The target is ribosomal protein L7Ae/L30e/S12e/Gadd45 from Bacillota.

Target sequence: MQAVYKLLGLGQRSRSVVSGDEGVRAKLERHQARLVIVARDAAPATRRDFLVLSARYAVPCVEFGTKGELGIAVGKSPRAVLALLEDNLARRVLDLLERSEDGSV

Starting nanobody, numbered sequentially along the chain: QVQLVESGGGMVQPGGSLRLSCAASGFTFKYSSSSWVRRAPGKGPEWVSYIQGYLGTTLYADSVKGRFTISRDNAKNTLYLQMNSLKPEDTALYYCARGSLEIPGFNYWGQGTQVTVSS

Predicted complex (target, then binder):
Amino acid sequence: MQAVYKLLGLGQRSRSVVSGDEGVRAKLERHQARLVIVARDAAPATRRDFLVLSARYAVPCVEFGTKGELGIAVGKSPRAVLALLEDNLARRVLDLLERSEDGSV
Amino acid sequence: QVQLVESGGGMVQPGGSLRLSCAASGFTFKYSSSSWVRRAPGKGPEWVSYIQGYLGTTLYADSVKGRFTISRDNAKNTLYLQMNSLKPEDTALYYCARGSLEIPGFNYWGQGTQVTVSS
Repeated sequence: MQAVYKLLGLGQRSRSVVSGDEGVRAKLERHQARLVIVARDAAPATRRDFLVLSARYAVPCVEFGTKGELGIAVGKSPRAVLALLEDNLARRVLDLLERSEDGSV
Repeated sequence: QVQLVESGGGMVQPGGSLRLSCAASGFTFKYSSSSWVRRAPGKGPEWVSYIQGYLGTTLYADSVKGRFTISRDNAKNTLYLQMNSLKPEDTALYYCARGSLEIPGFNYWGQGTQVTVSS
């Protein structure tokens, strides 16, 4: 969990993350998004809309964290949605999330 | 090289069921977002269902929700579409399609399998 937030911060500093509804939609439409992250406390319609939109572009969409936590990770006010713009960053985040889901020791 | 081969289509009466398969080589479905898309006679492509790579989140078009189930078998590297309560309007050529993190969009498609629902 903490490793994901560190990667989001690194991605923001390297310009590999965009946040906010309009920014994420634009990156999806331009085929620049590789992973969409939606906060678990985002409105149900927002969570659904980004799952559907991301699926249209073959981009994985995951629910993770809260709006507050995502905002802090990227040095901004609360964010309902982020997009990762590089495949290596997206893969690292997805690997961490899959291990959490597989999480028995 | 990526290949996708659909099978399991055929003729069935309304209310019947079919299970479509999509066998893949050159990639694994576990790590690729995948969709079923259909083309009815005289119509453009209609997205049917999606399964997300890695975490496996599923999504369905409203017209098939509750009747169709997308799944995958990672051991066989095969994508499935279970189609129940079939209707004449489900008649179409059904394609599986794959995306990846490296290449934008659904860039790999099979040749399709025909589903015909009629009395």

All structures and outcomes here are computed predictions, judged at the binding interface, and none has been measured.

What does E102N, which trades an acid for a neutral amide in the binder's CDR3 loop, do to the starting design?

Result: The edit is predicted to be strongly deleterious. Glu102 forms a salt bridge with the target's Arg91, while also sitting near the like charge of its Asp87. Asparagine would relieve that repulsion but give up the attraction, which may matter more in this design. The mutant cannot be placed reliably on the target, so its own contacts are unknown.

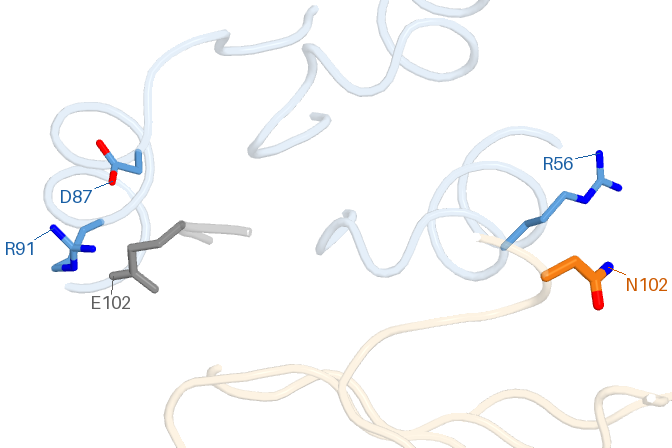
E102N laid onto the starting pose, with the old side chain in gray, the new one in orange and target residues Arg56, Asp87 and Arg91 in blue. In every panel, a dashed line is a polar contact in that particular model; the text counts only contacts that most of the models share.

How does proline fare at the same position, in E102P?

Result: This mutant is a far poorer predicted binder than the start, and its binding mode is uncertain. Proline has no charge to offer the target's Arg91. It also restricts the backbone, so a change in loop shape could add to the cost.

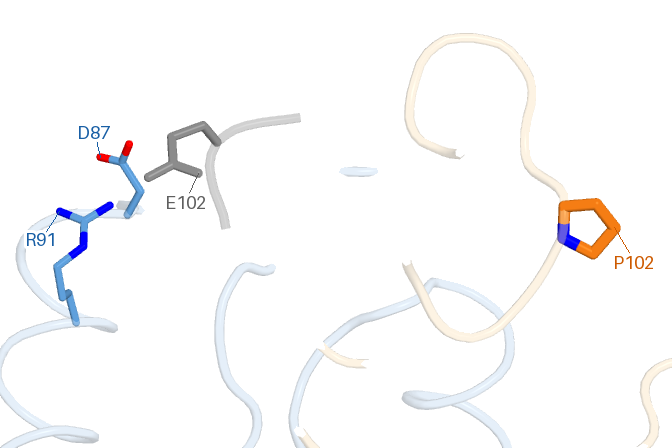
E102P overlaid on the starting pose, beside target residues Asp87 and Arg91.

What happens when two other CDR3 positions change together, in G99L+P104N?

Result: The pair is predicted to be highly deleterious. In the starting binder, Gly99 only grazes the target's Ala58, and Pro104 rests against its His31. Glycine permits unusual backbone angles and proline stiffens a turn, so replacing both may reshape the loop. No dependable pose emerges, and neither edit can be blamed alone.

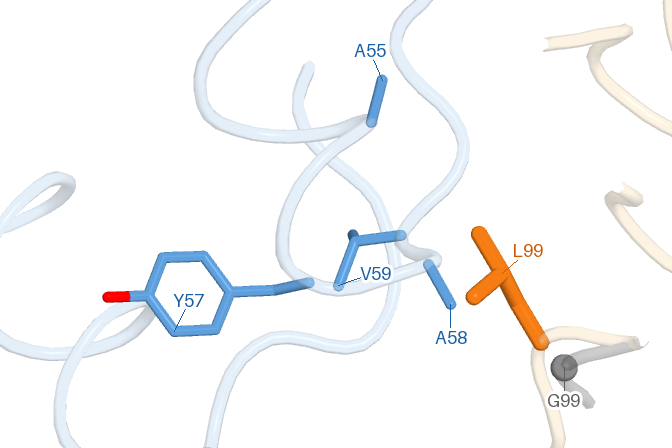
G99L overlaid on the starting pose, with target residues Ala55, Tyr57, Ala58 and Val59.

What about E102D, which keeps the negative charge on a shorter side chain?

Result: It is a poorer predicted binder, though the drop is smaller than with asparagine or proline. Aspartate is one carbon shorter than glutamate and may keep some attraction to the target's Arg91 while reaching it less well. That is only an inference, since the model does not settle on a pose.

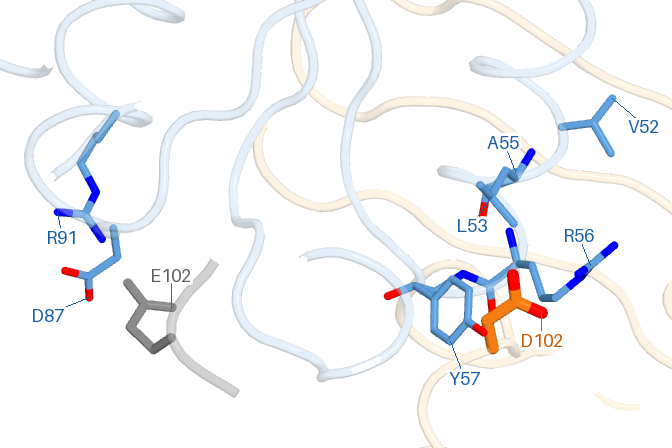
E102D overlaid on the starting pose, with target residues including Arg56, Asp87 and Arg91.

In CDR2, how does the aromatic ring of L59F compare with leucine?

Result: The edit is predicted to be deleterious. The binder's Leu59 lies against Leu51 and Val52 on a target helix, a meeting of branched hydrophobic side chains. Phenylalanine is also hydrophobic, but its larger, flat ring may fit them less well. Where this mutant sits remains unclear.

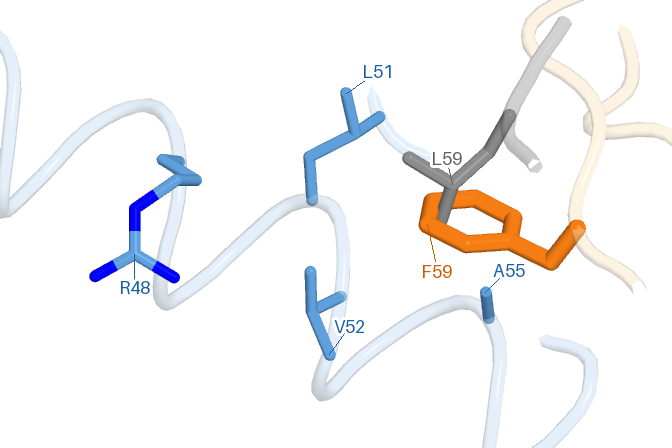
L59F with target residues Arg48, Leu51, Val52 and Ala55.

What comes of Q52L+T57Y, which replaces two polar CDR2 residues?

Result: The double mutant is a much poorer predicted binder, with no trustworthy pose. The binder's Gln52 touches the target's Pro60 and hydrogen bonds to the backbone of its Cys61, a bond that a leucine side chain cannot make. Binder Thr57 meets target Leu51, where tyrosine might be too bulky. Either edit could be responsible, or both.

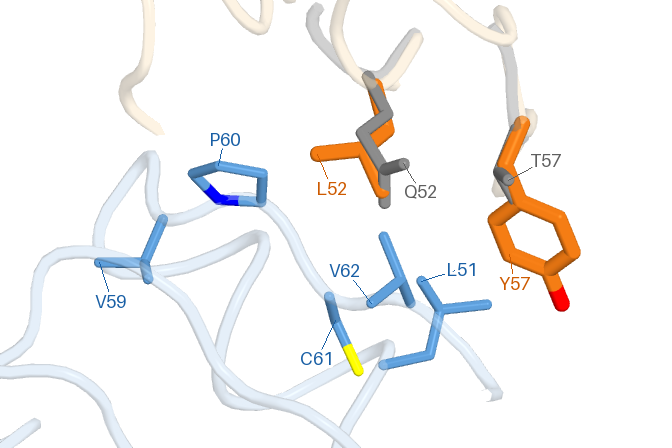
Q52L+T57Y overlaid on the starting pose, with target residues Leu51, Pro60, Cys61 and Val62.

Back in CDR3, what is the effect of the larger side chain in L101W?

Result: Tryptophan is predicted to be strongly deleterious. The binder's Leu101 nestles among the target's Pro60, Ala90, Arg91 and Leu94, and its backbone hydrogen bonds to target Arg34. A space that suits leucine may be unable to take a rigid double ring, although the mutant's placement is too uncertain to show this.

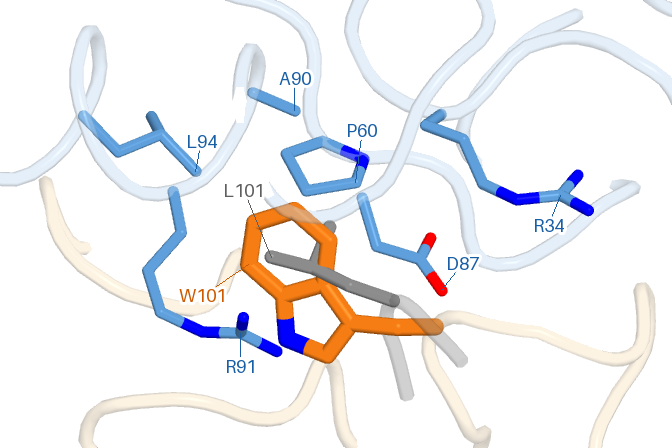
L101W among target residues Arg34, Pro60, Ala90, Arg91 and Leu94.

What does one added hydroxyl in CDR3 do, in F106Y?

Result: This mutant is a better predicted binder and replaces the start as the running best. Phe106 leans on the target's Ala58. Tyr106 keeps that contact, adds packing against target Ala55 and hydrogen bonds to the backbone of that residue. The likely advantage is that the ring goes on covering a small hydrophobic surface while the hydroxyl finds a polar partner beside it.

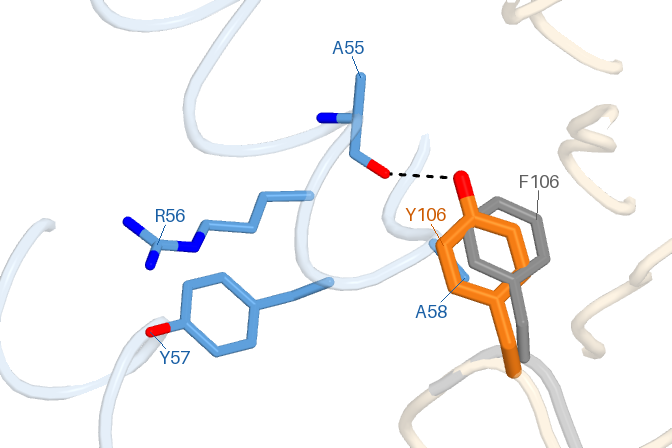
F106Y with target residues Ala55, Arg56, Tyr57 and Ala58.

With Tyr106 carried forward, how does the binder respond to L101F?

Result: The mutant is a far poorer predicted binder than the running best. Phe101 keeps leucine's contacts with the target's Pro60, Arg91 and Leu94 and adds Asp87 and Ala90, but its backbone no longer bonds to target Arg34.

The changes spread further. Binder Tyr31 loses its packing on target Asp95 and its hydrogen bond to Glu98, and binder Tyr54 leaves target Val62, although the binder's Gln52 and Leu55 gain contacts with the target's Pro60 and Val62, respectively. The ring seems to make room for itself by shifting the interface, so touching more residues need not mean a better fit.

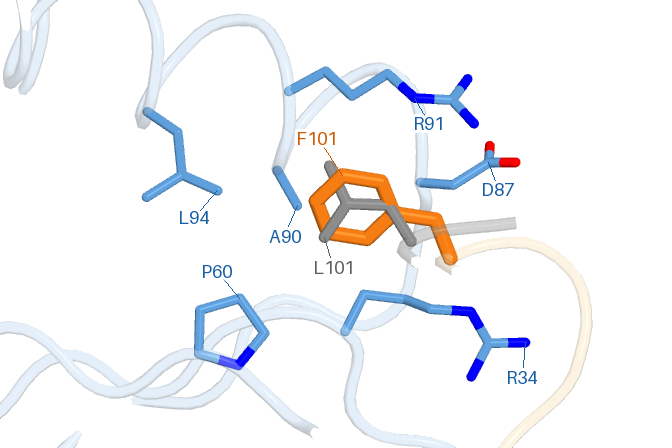
L101F among target residues Arg34, Pro60, Asp87, Ala90, Arg91 and Leu94.

What follows from L55D, which puts an acid in place of a hydrophobic CDR2 residue?

Result: The edit is predicted to be beneficial and joins the running best. Leu55 touches the target's Val62 and Glu98 in the starting model, but has no consistent partner in the F106Y design, and Asp55 has none either. Nearby, binder Gln52 gains packing against target Pro60 and Cys61. Aspartate may suit an exposed spot or help the loop settle, but no direct contact explains the gain.

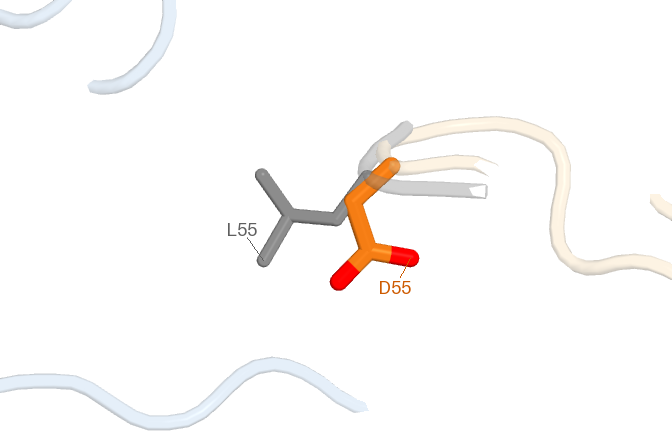
L55D, with no target residue close enough to be drawn.

How does the flexible side chain of Y106M compare with tyrosine in CDR3?

Result: Methionine is predicted to be highly deleterious, and the complex can no longer be modelled with confidence. Tyr106 bonds to the backbone of the target's Ala55 and covers its Ala58. Methionine offers neither the hydroxyl nor the flat ring. Together with the phenylalanine comparison, this suggests that the site favors a ring with a polar tip.

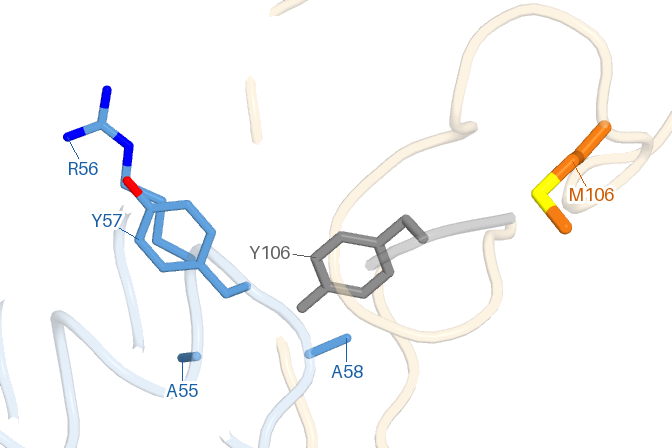
Y106M overlaid on the earlier pose, with target residues Ala55, Arg56, Tyr57 and Ala58.

In CDR1, what does S33V change?

Result: Valine makes a better predicted binder, and the edit is kept alongside F106Y and L55D. Ser33 only brushes the target's Ala58 and Pro60, whereas Val33 packs against both. A small hydrophobic side chain plausibly fills the gap over this nonpolar stretch of loop. The gain comes despite lost hydrogen bonds from binder Tyr31 to the backbone of target Leu94, and from binder Tyr54 to target Glu101.

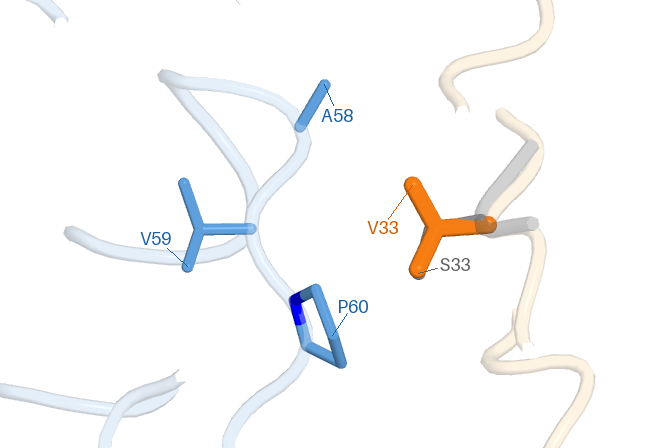
S33V with target residues Ala58, Val59 and Pro60.

What if that side chain grows again, in V33W?

Result: A much poorer predicted binder comes out, with no reliable placement on the target. Val33 already reaches the target's Ala58 and Pro60, so tryptophan probably overfills the space. Of the three residues tried here, serine appears too small or too polar, tryptophan too large and valine well matched.

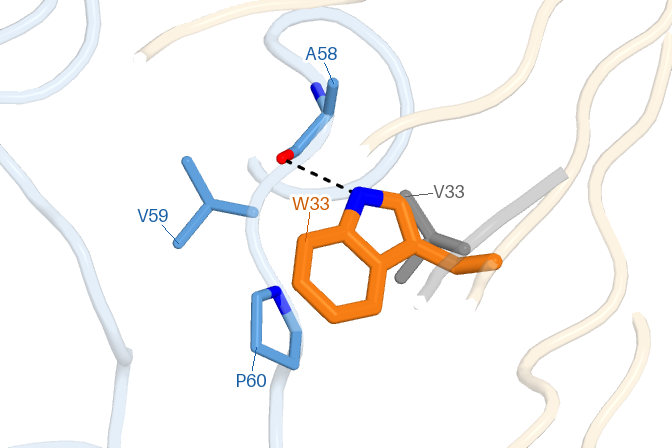
V33W with target residues Ala58, Val59 and Pro60.

How does Y50F+Y106D, which edits tyrosines in CDR2 and CDR3, turn out?

Result: The combination is predicted to be strongly deleterious. Both binder tyrosines lie against the target's Ala55, and Tyr106 also bonds to that residue's backbone and touches target Ala58. Phe50 keeps its ring, while Asp106 swaps a ring for a short acid. The latter is the more drastic chemistry, but the pose is uncertain and the two effects cannot be separated.

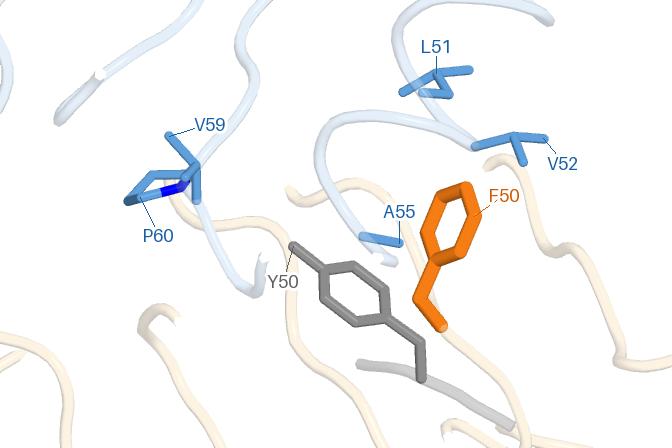
Y50F with target residues Leu51, Val52, Ala55, Val59 and Pro60.

What does E102D do now that the binder carries S33V+L55D+F106Y?

Result: This time the edit is predicted to be neutral, and the running best keeps Glu102. Asp102 gives up the salt bridge to the target's Arg91 and makes only slight contact with its Asp87, so lost attraction and eased repulsion may roughly cancel. The same edit is unfavorable in the starting design, which suggests that the bridge matters less once other parts of the interface offer more support.

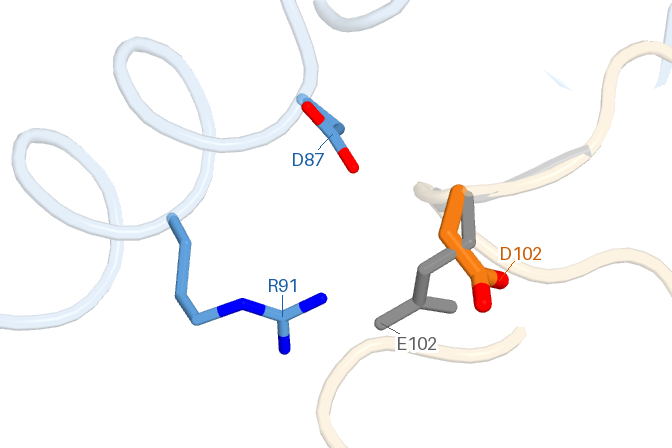
E102D beside target residues Asp87 and Arg91.

What happens with Y31I+Y50N, which replaces tyrosines in CDR1 and CDR2?

Result: This is a far poorer predicted binder, and its pose is unresolved. In the running best, Tyr31 lies along the target helix at Arg91, Leu94 and Asp95, with hydrogen bonds to Asp95 and Glu98. An isoleucine side chain cannot make such bonds, and asparagine would cover target Ala55 less well than binder Tyr50 does. Both losses may contribute.

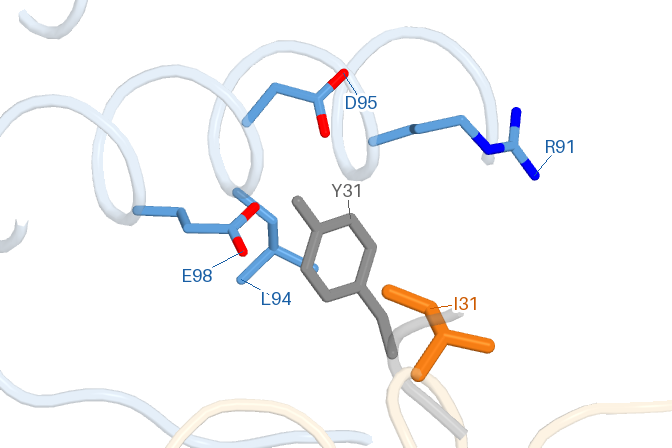
Y31I overlaid on the earlier pose, with target residues Arg91, Leu94, Asp95 and Glu98.

How do the more polar side chains of Y54N+L101E fare in CDR2 and CDR3?

Result: Together they are predicted to be deleterious. Tyr54 contacts the target's Val62, Leu94, Leu97 and Glu98 and bonds to the Glu98 backbone, while Asn54 retains only Leu94. The binder's new Glu101 forms a salt bridge with target Arg91, but leucine's packing and the backbone bond to target Arg34 are gone.

Elsewhere, target Asp95 loses its salt bridge with binder Lys30 and its backbone bond with binder Tyr31, while binder Glu102 no longer sits close to target Asp87. The more favorable charges around CDR3 apparently do not make up for the losses, though each edit's share is unknown.

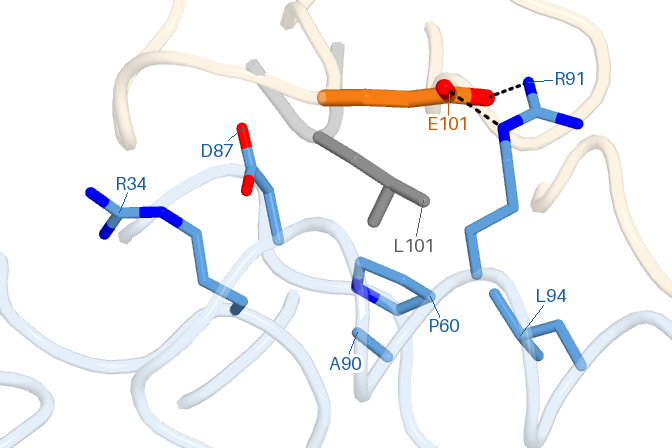
L101E among target residues Arg34, Pro60, Asp87, Arg91 and Leu94.

What does S32D+Y54I do, with an acid in CDR1 and a branched hydrophobic residue in CDR2?

Result: The pair is predicted to be beneficial, and both edits enter the running best. Neither serine nor aspartate at binder position 32 holds a lasting contact with the target. Ile54 keeps the packing on target Val62 and Leu94 and drops tyrosine's contacts with Leu97 and Glu98. A compact hydrophobic residue may be all this patch needs, but the contacts do not explain the improvement, and neither edit is tested alone.

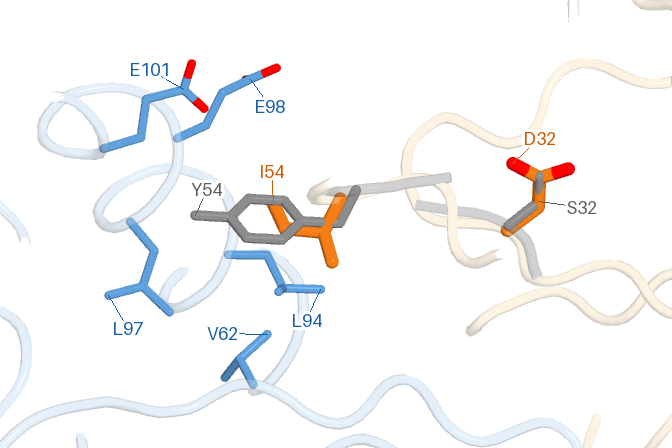
S32D+Y54I with target residues Val62, Leu94, Leu97, Glu98 and Glu101.

The best design overall carries S32D+S33V+Y54I+L55D+F106Y. It is a far better predicted binder than the start, and its interface is modelled with confidence.

Final sequence: QVQLVESGGGMVQPGGSLRLSCAASGFTFKYDVSSWVRRAPGKGPEWVSYIQGIDGTTLYADSVKGRFTISRDNAKNTLYLQMNSLKPEDTALYYCARGSLEIPGYNYWGQGTQVTVSS

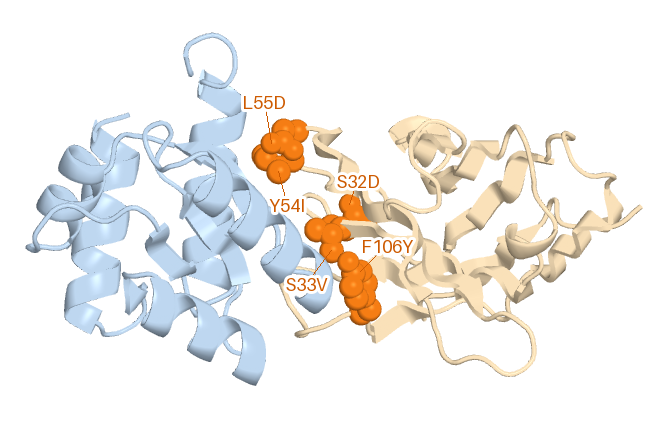
The whole final complex, with the target in pale blue, the binder in pale orange and the side chains that differ from the start as orange spheres.

So what does this target want from a binder? The predictions favor hydrophobic side chains of closely matched size. The binder's Val33 covers target Ala58 and Pro60, its Leu101 fits among target Pro60, Arg91 and Leu94, and its Ile54 meets target Val62 and Leu94. The binder's Tyr50, Thr57 and Leu59 cover the target helix bearing Leu51, Val52 and Ala55.

Around that packing, the models favor well placed hydrogen bonds: binder Tyr106 and Gln52 to the target backbone at Ala55 and Cys61, the backbone of binder Leu101 to target Arg34, and binder Tyr31 to target Asp95 and Glu98. The binder's Lys30 pairs with those same two acids. An acid is favored at binder position 102, although its bridge to target Arg91 appears dispensable in a later design, and aspartate is accommodated at binder positions 32 and 55, away from steady contact.

The predictions disfavor aromatic bulk at binder positions 33, 59 and 101, asparagine or proline at 102, and the loss of tyrosine at 106. Replacing the binder's Tyr31, Tyr50, Gln52, Thr57, Gly99 or Pro104, or putting asparagine at 54 and glutamate at 101, also looks risky, though that evidence comes only from paired edits.